# Mutating a minibinder against cytokinin riboside 5'-monophosphate phosphoribohydrolase

The target is cytokinin riboside 5'-monophosphate phosphoribohydrolase from Rhodobacterales.

Target sequence: MAVTSVCVYCGSRMGAKPAYEAAARDFGTGLAEAGLRLVYGAGDVGLMGTVARAAQAAGGETFGVIPEHLVKQEVGKRDLTTYVVTETMHERKKVMLYNADAVVLLPGGMGSLDELFEAITWRQLGLHNKPIVVLNTEGYWEPLRALITHVVEEGFADAAHAAHLQWVDTPEAALASLQS

Starting binder, the first template: GGDDDDDDEEEEEEEELEEEFEELFDEFMDQLERLFERAYENNGGDDYDAALTEDDWRELAAIFMNFLRRVQERRQ

Co-folded model of the target and the binder:
Amino acid sequence: MAVTSVCVYCGSRMGAKPAYEAAARDFGTGLAEAGLRLVYGAGDVGLMGTVARAAQAAGGETFGVIPEHLVKQEVGKRDLTTYVVTETMHERKKVMLYNADAVVLLPGGMGSLDELFEAITWRQLGLHNKPIVVLNTEGYWEPLRALITHVVEEGFADAAHAAHLQWVDTPEAALASLQS
Amino acid sequence: GGDDDDDDEEEEEEEELEEEFEELFDEFMDQLERLFERAYENNGGDDYDAALTEDDWRELAAIFMNFLRRVQERRQ
């Protein structure tokens, strides 16, 4: 079945390397050119803003979700196709995931890990079967790969569950994995 | 022999398990947030999205493995 909406988890900051911003821009542009709707945190800062502006500039649909208490901090991007304000962060995460057919993790920090761990655990529990793609720009997520490997080696997760994560190094590879 | 009330009992049990999971997940996330706050302070407070140290990742792994163990125990 074809993926039509993609949930993106990414940083509220630009990070240390220009490659992170370039990947977010290229991925956002690529989503729009492929006819895929962007679902994300509705912020206009950091990589979040970069991916949303790139998708918009390429004519893509954008679906943003932000809890009321973060609207000022993340600068809620109100010019999205759909802009949803929730009461809590838990509602934000549920609405984002429920409205997407796949998940892609871009470079990011603690908030992106929060979102990813919930998505991984829900899939492990059978609450969804969506693809989860890790865009490992310049090896940014190698520590995460090591964590998942370690958890499997220590017997706290099955290798089959770890295999739910698809690791790619470029925006083009991420887009290709969503369309196969 | 099945009882027609079996479906209602399964739905109540699933709801209790989902609530228990959400509580465990909330505790897990609270532990991660505390780890991230300490990591931010230890890195001089300059970059909230900065990479974690090897020691930070090791602590994160312990927290995550403990969470997964607790989830597994509750499902037995």

All structures and outcomes here are computational predictions, computed from models of the interface rather than measured by experiment.

## Candidate 1: E22R and R69P

With E22R and R69P, the binder ranks worse than the template. Neither design has a reliable placement on the target, so contacts cannot explain the result. E22R reverses a charge in binder helix 1, while R69P puts proline in helix 2, where it may disrupt backbone hydrogen bonding. Both are dropped.

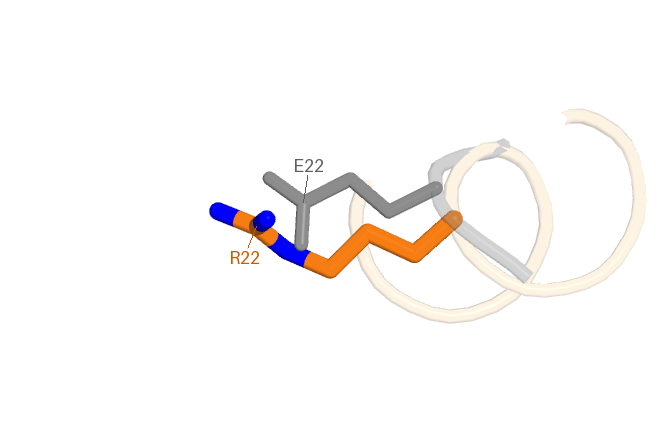
E22R, with the old binder overlaid on the new pose and no target residue near enough to draw; close-ups show the old side chain in gray, the new in orange and target residues in blue. Here and below, any dashes link polar atoms that lie close in one sampled model; only those that persist from model to model count as bonds in the text.

## Candidate 2: L32Q and Y48W

The pair L32Q and Y48W is disfavored by the calculation. The first makes a greasy position in helix 1 polar, and the second enlarges a ring in the binder's loop and removes its hydroxyl. The binding mode stays uncertain, either mutation could be responsible, and the template stands.

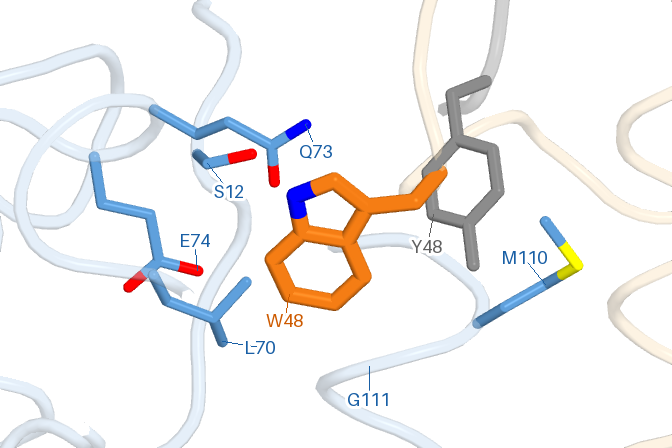
Y48W, with the old binder overlaid on the new pose, beside target S12, Q73, E74 and M110.

## Candidate 3: F64L

For F64L alone, the predicted effect is negative. Leucine keeps this helix 2 position hydrophobic but gives up the broad, flat ring. There are no dependable contacts to compare, though the result suggests that hydrophobicity alone is not enough here. F64 stays.

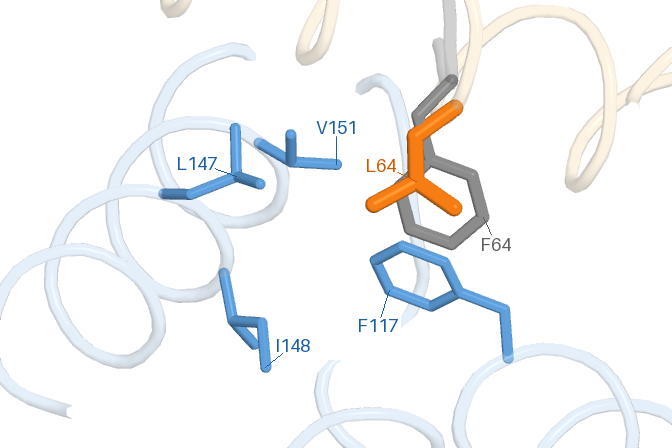
F64L with target F117, L147, I148 and V151.

## Candidate 4: F21T and F64I

Combining F21T and F64I ranks worse, and both are discarded. Each helix trades a phenylalanine for a smaller, beta-branched residue, a shape that helices tend to accommodate less well. The model cannot place this binder with confidence, but the outcome agrees with F64L.

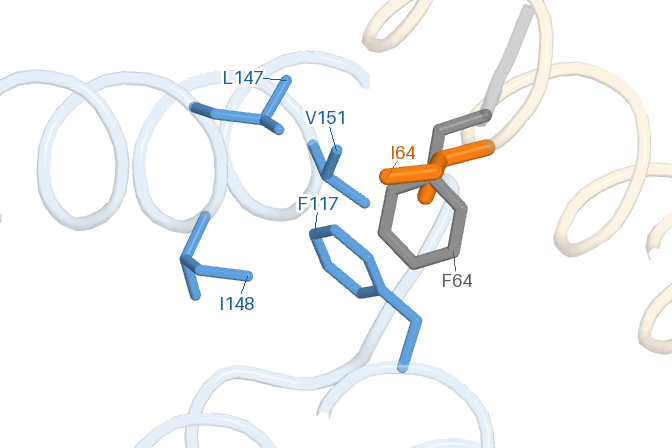
F64I with target F117, L147, I148 and V151.

## Candidate 5: Q72R

Q72R leaves the ranking about the same. It adds a positive charge near the end of helix 2, and no clear interface appears with either side chain. The template keeps Q72.

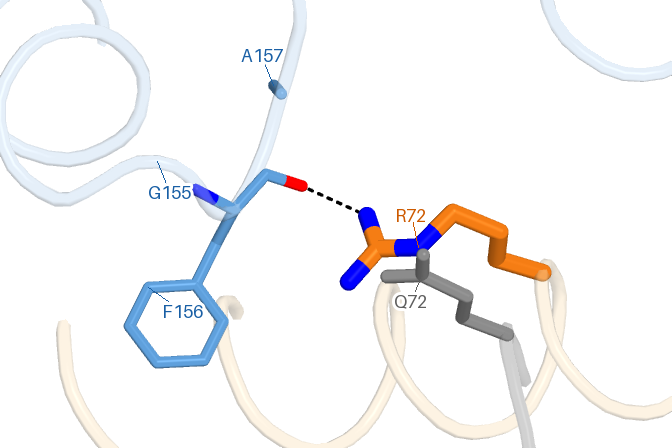
Q72R with target G155, F156 and A157.

## Candidate 6: L32F and R69D

The predicted effect of L32F with R69D is roughly neutral. Unlike the template, this candidate has identifiable contacts: binder F32 lies against target M110, L113 and F117, and binder D69 meets target F156. A phenyl ring is a reasonable partner for that first, hydrophobic group, yet these contacts bring no clear gain and neither mutation is kept.

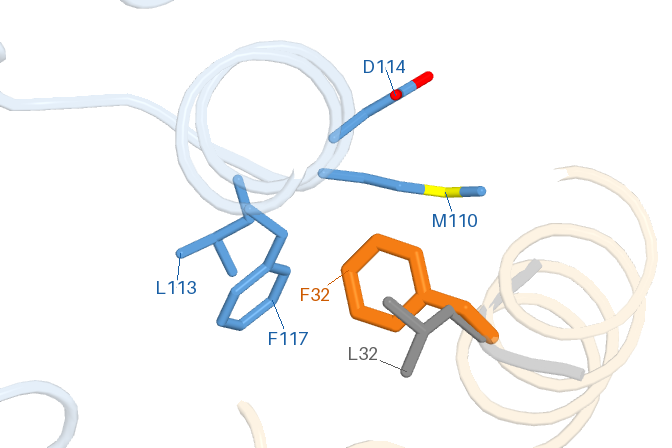
L32F with target M110, L113, D114 and F117.

## Candidate 7: D49A and F64H

D49A and F64H together are disfavored. The loop loses a carboxylate that can accept hydrogen bonds, and position 64 receives a smaller, more polar ring. With no trustworthy pose before or after, the cause remains open. The template is unchanged.

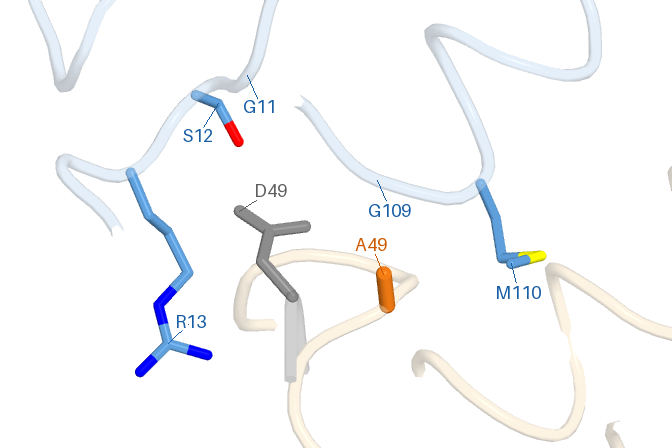
D49A with target G11, S12, R13, G109 and M110.

## Candidate 8: F21I and L60V

The candidate carrying F21I and L60V ranks about level with the template. Both mutations shrink a hydrophobic side chain, one in each helix, and the docking remains unresolved. Neither is carried forward.

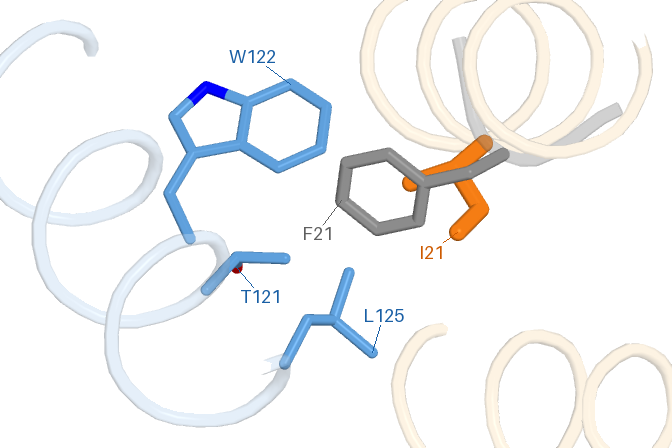
F21I with target T121, W122 and L125.

## Candidate 9: F36L and F64T

For F36L with F64T, the predicted effect is negative, so both phenylalanines stay. Each helix loses a ring, and no reliable contacts are available to interpret. Every candidate so far with a smaller residue at 64 ranks worse, although only F64L isolates that position.

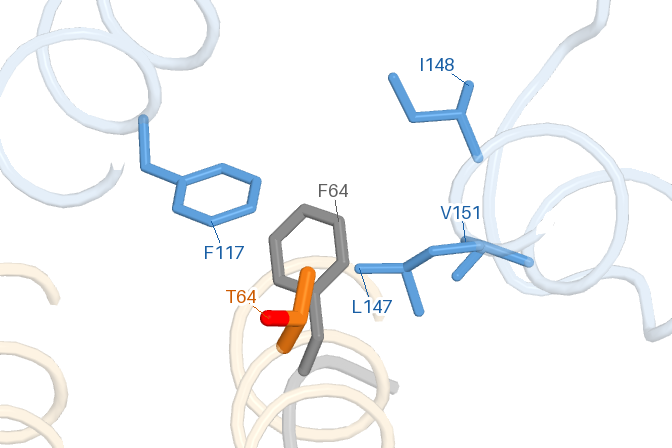
F64T with target F117, L147, I148 and V151.

## Candidate 10: R69M and R75L

R69M and R75L make little difference to the ranking. Swapping these helix 2 arginines for hydrophobic residues offers more nonpolar surface, but the binder still finds no definite position on the target. The template keeps its arginines.

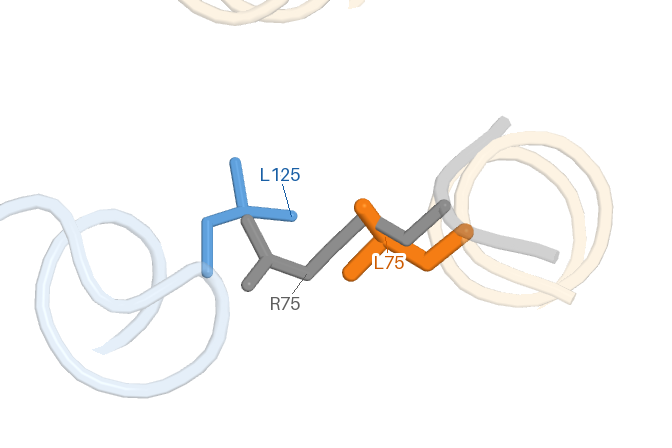
R75L, with the old binder overlaid on the new pose, beside target L125.

## Candidate 11: F67M

F67M ranks worse and is dropped. Methionine is a flexible substitute for the rigid ring in helix 2, so it may support the fold or an interface less well. The pose is too uncertain to tell which.

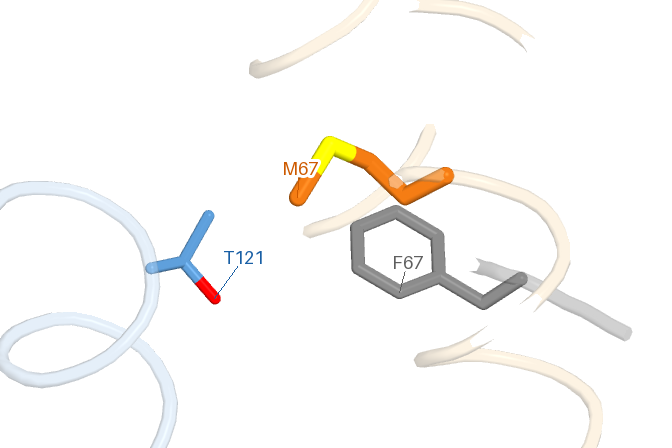
F67M with target T121.

## Candidate 12: R34A

The calculation is largely indifferent to R34A. Trimming this long, charged side chain in helix 1 to a methyl group leaves the binding mode undefined, and the mutation is not retained.

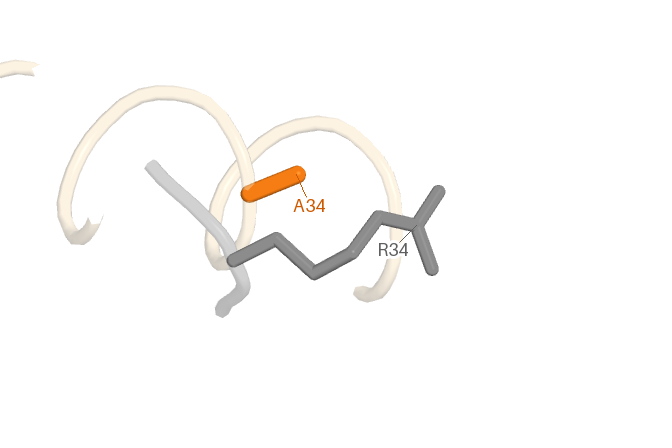
R34A, with no target residue near enough to draw.

## Candidate 13: T53N and F64Y

T53N with F64Y is favored by the calculation. The binder now has a defined pose, in which Y64 rests against target F117 and V151, while N53 in the loop makes no lasting contact with the target.

Tyrosine keeps the six-membered ring that leucine, isoleucine, histidine and threonine all lack, and adds a hydroxyl. A ring of that size plausibly suits this hydrophobic patch. F64Y is the more obvious contributor, but N53 could influence the loop's shape, and the two are not tested apart. This candidate becomes the template.

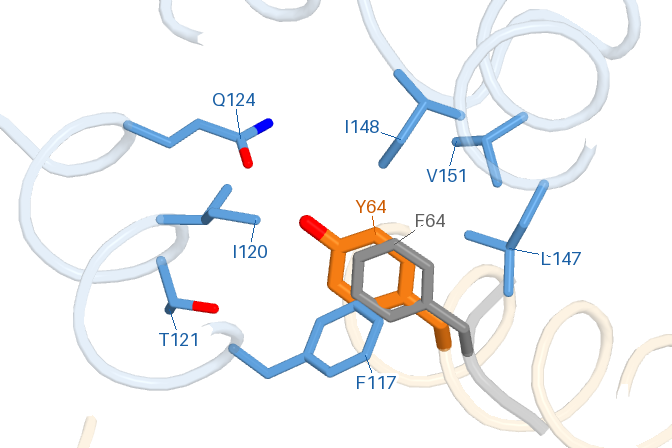
F64Y with target F117, I120, T121, Q124, L147 and V151.

## Candidate 14: E33H and Y40R

With E33H and Y40R, both in helix 1, the predicted effect is strongly positive. Neither original residue has a steady target contact. Now H33 forms a hydrogen bond with target D114, and R40 just grazes target M110. Replacing a carboxylate with a hydrogen-bond donor makes chemical sense opposite an aspartate.

Other contacts shift too. Binder F28 reaches target T121, and binder D49 gains hydrogen bonds to target S12 and the backbone of target G111, while binder M29 loses touch with target D114. The gain may therefore reflect better seating of both helix and loop. The mutations share the credit and enter the template together.

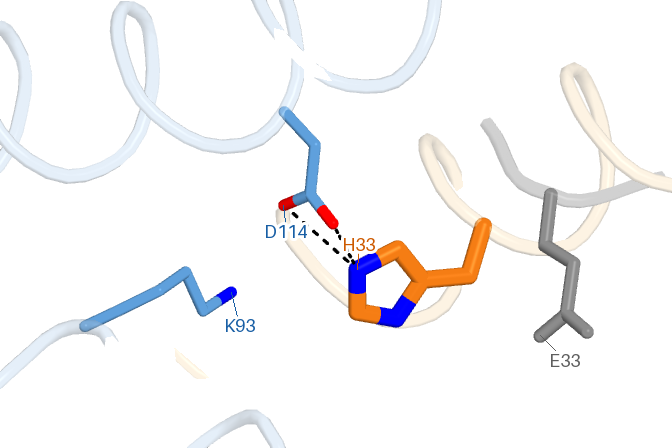
E33H with target K93 and D114.

## Candidate 15: F21E and E22L

F21E plus E22L ranks better. E21 lies against target L125 just as F21 does, presumably through the nonpolar stem of its side chain, and position 22 has no persistent target contact as either residue. The contacts do not explain the improvement, though they suggest that touching target L125 from this part of helix 1 needs no ring. Both mutations are carried forward.

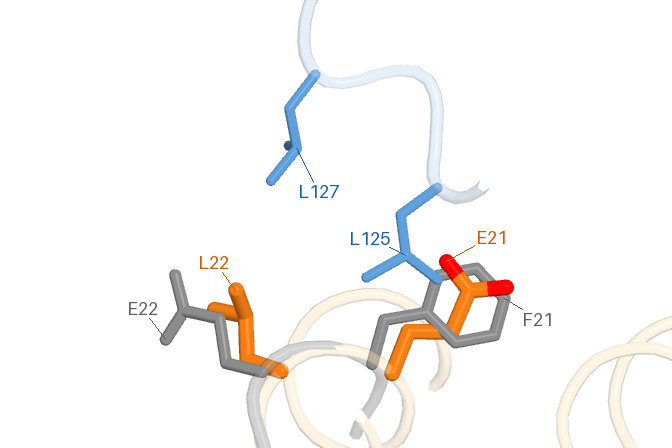
F21E and E22L with target L125 and L127.

## Candidate 16: F25Q

The calculation favors F25Q. In the template, F25 of helix 1 sits against target E118, T121 and W122. Q25 keeps the contact with W122, gives up E118, reaches L125 and forms a hydrogen bond with T121.

This patch of the target mixes polar and nonpolar groups. Glutamine probably suits it because its methylenes can lie along hydrophobic neighbors while its amide pairs with the threonine, which a phenyl ring cannot do in the same way. As the only mutation, F25Q accounts for the gain and joins the template.

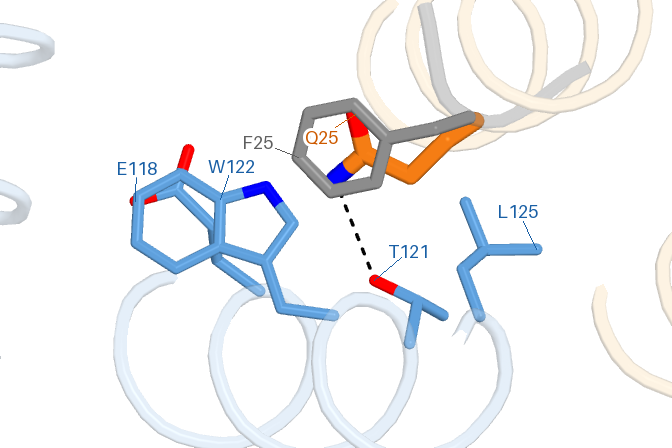
F25Q with target E118, T121, W122 and L125.

## Candidate 17: F36H and D47R

F36H with D47R ranks far worse. F36 in helix 1 covers target M110, L113 and D114, whereas the smaller, more polar H36 retains only M110. In the loop, D47 lies against target R13 and forms a salt bridge with it. R47 has the same charge as that former partner, loses the pairing and only brushes target Q73.

Binder Y48 also loses its hydrogen bonds to target S12 and E74, and binder L68 leaves target Q124. New contacts from binder L32 to target M110, D114 and F117 do not compensate. Both mutations plausibly contribute, in unknown shares, and neither is kept.

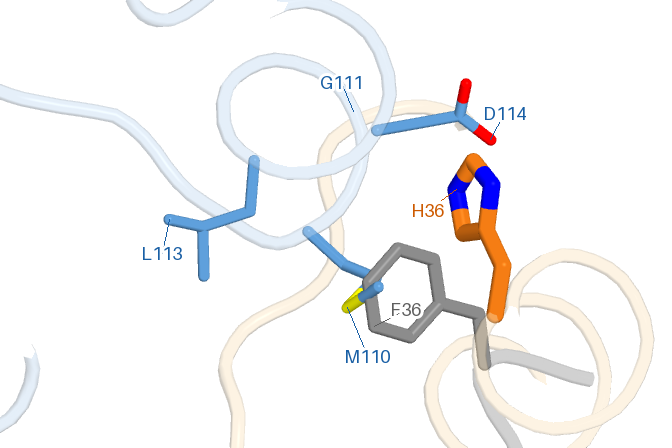
F36H with target M110, G111, L113 and D114.

## The final template

Candidate 16 is the best overall, carrying F21E, E22L, F25Q, E33H, Y40R, T53N and F64Y. It ranks far better than the start and has a confidently predicted interface.

Final sequence: GGDDDDDDEEEEEEEELEEEELELQDEFMDQLHRLFERARENNGGDDYDAALNEDDWRELAAIYMNFLRRVQERRQ

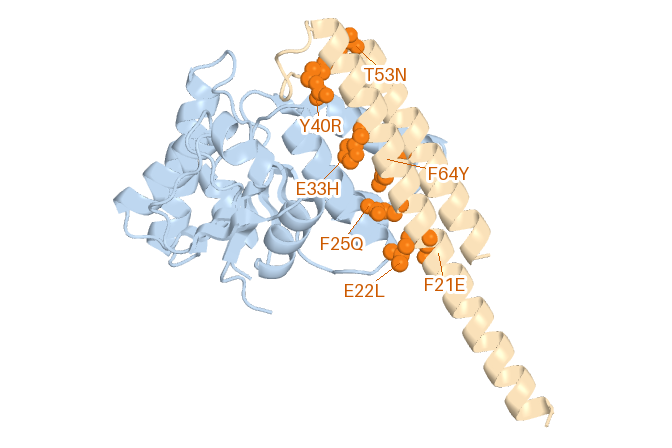
The whole final complex, with the target in pale blue, the binder in pale orange and side chains that differ from the start as orange spheres.

## What this target wants from a binder

The predictions favor broad hydrophobic coverage of the target's helices. Binder Y64 is central, lying against target F117, I120, L147 and V151 and, in the final model, hydrogen bonding to target H161. Binder W57 covers target L113, W141, P143, L144 and L147, while binder F36 covers target M110 and L113, and binder F67 meets target T121 and L125. Large aromatic side chains appear to suit these positions. Binder F28, L52, L60, M65 and L68 extend the nonpolar surface, though the evidence for them comes mainly from modelled contacts.

Around this core, the calculations favor matched polar partners: an amide at binder 25 for target T121 and a hydrogen-bonding histidine at binder 33 for target D114. In the binder's loop, acidic D47 pairs with target R13, Y48 hydrogen bonds to target S12 and E74, and D49 engages the backbone of target S12, M110 and G111.

On these predictions, avoid smaller residues at binder 64 and methionine at 67. Also treat a smaller or polar residue at 36, a positive charge at 47, removal of the carboxylate at 49 and proline within helix 2 as risks, bearing in mind that each is disfavored only alongside another mutation.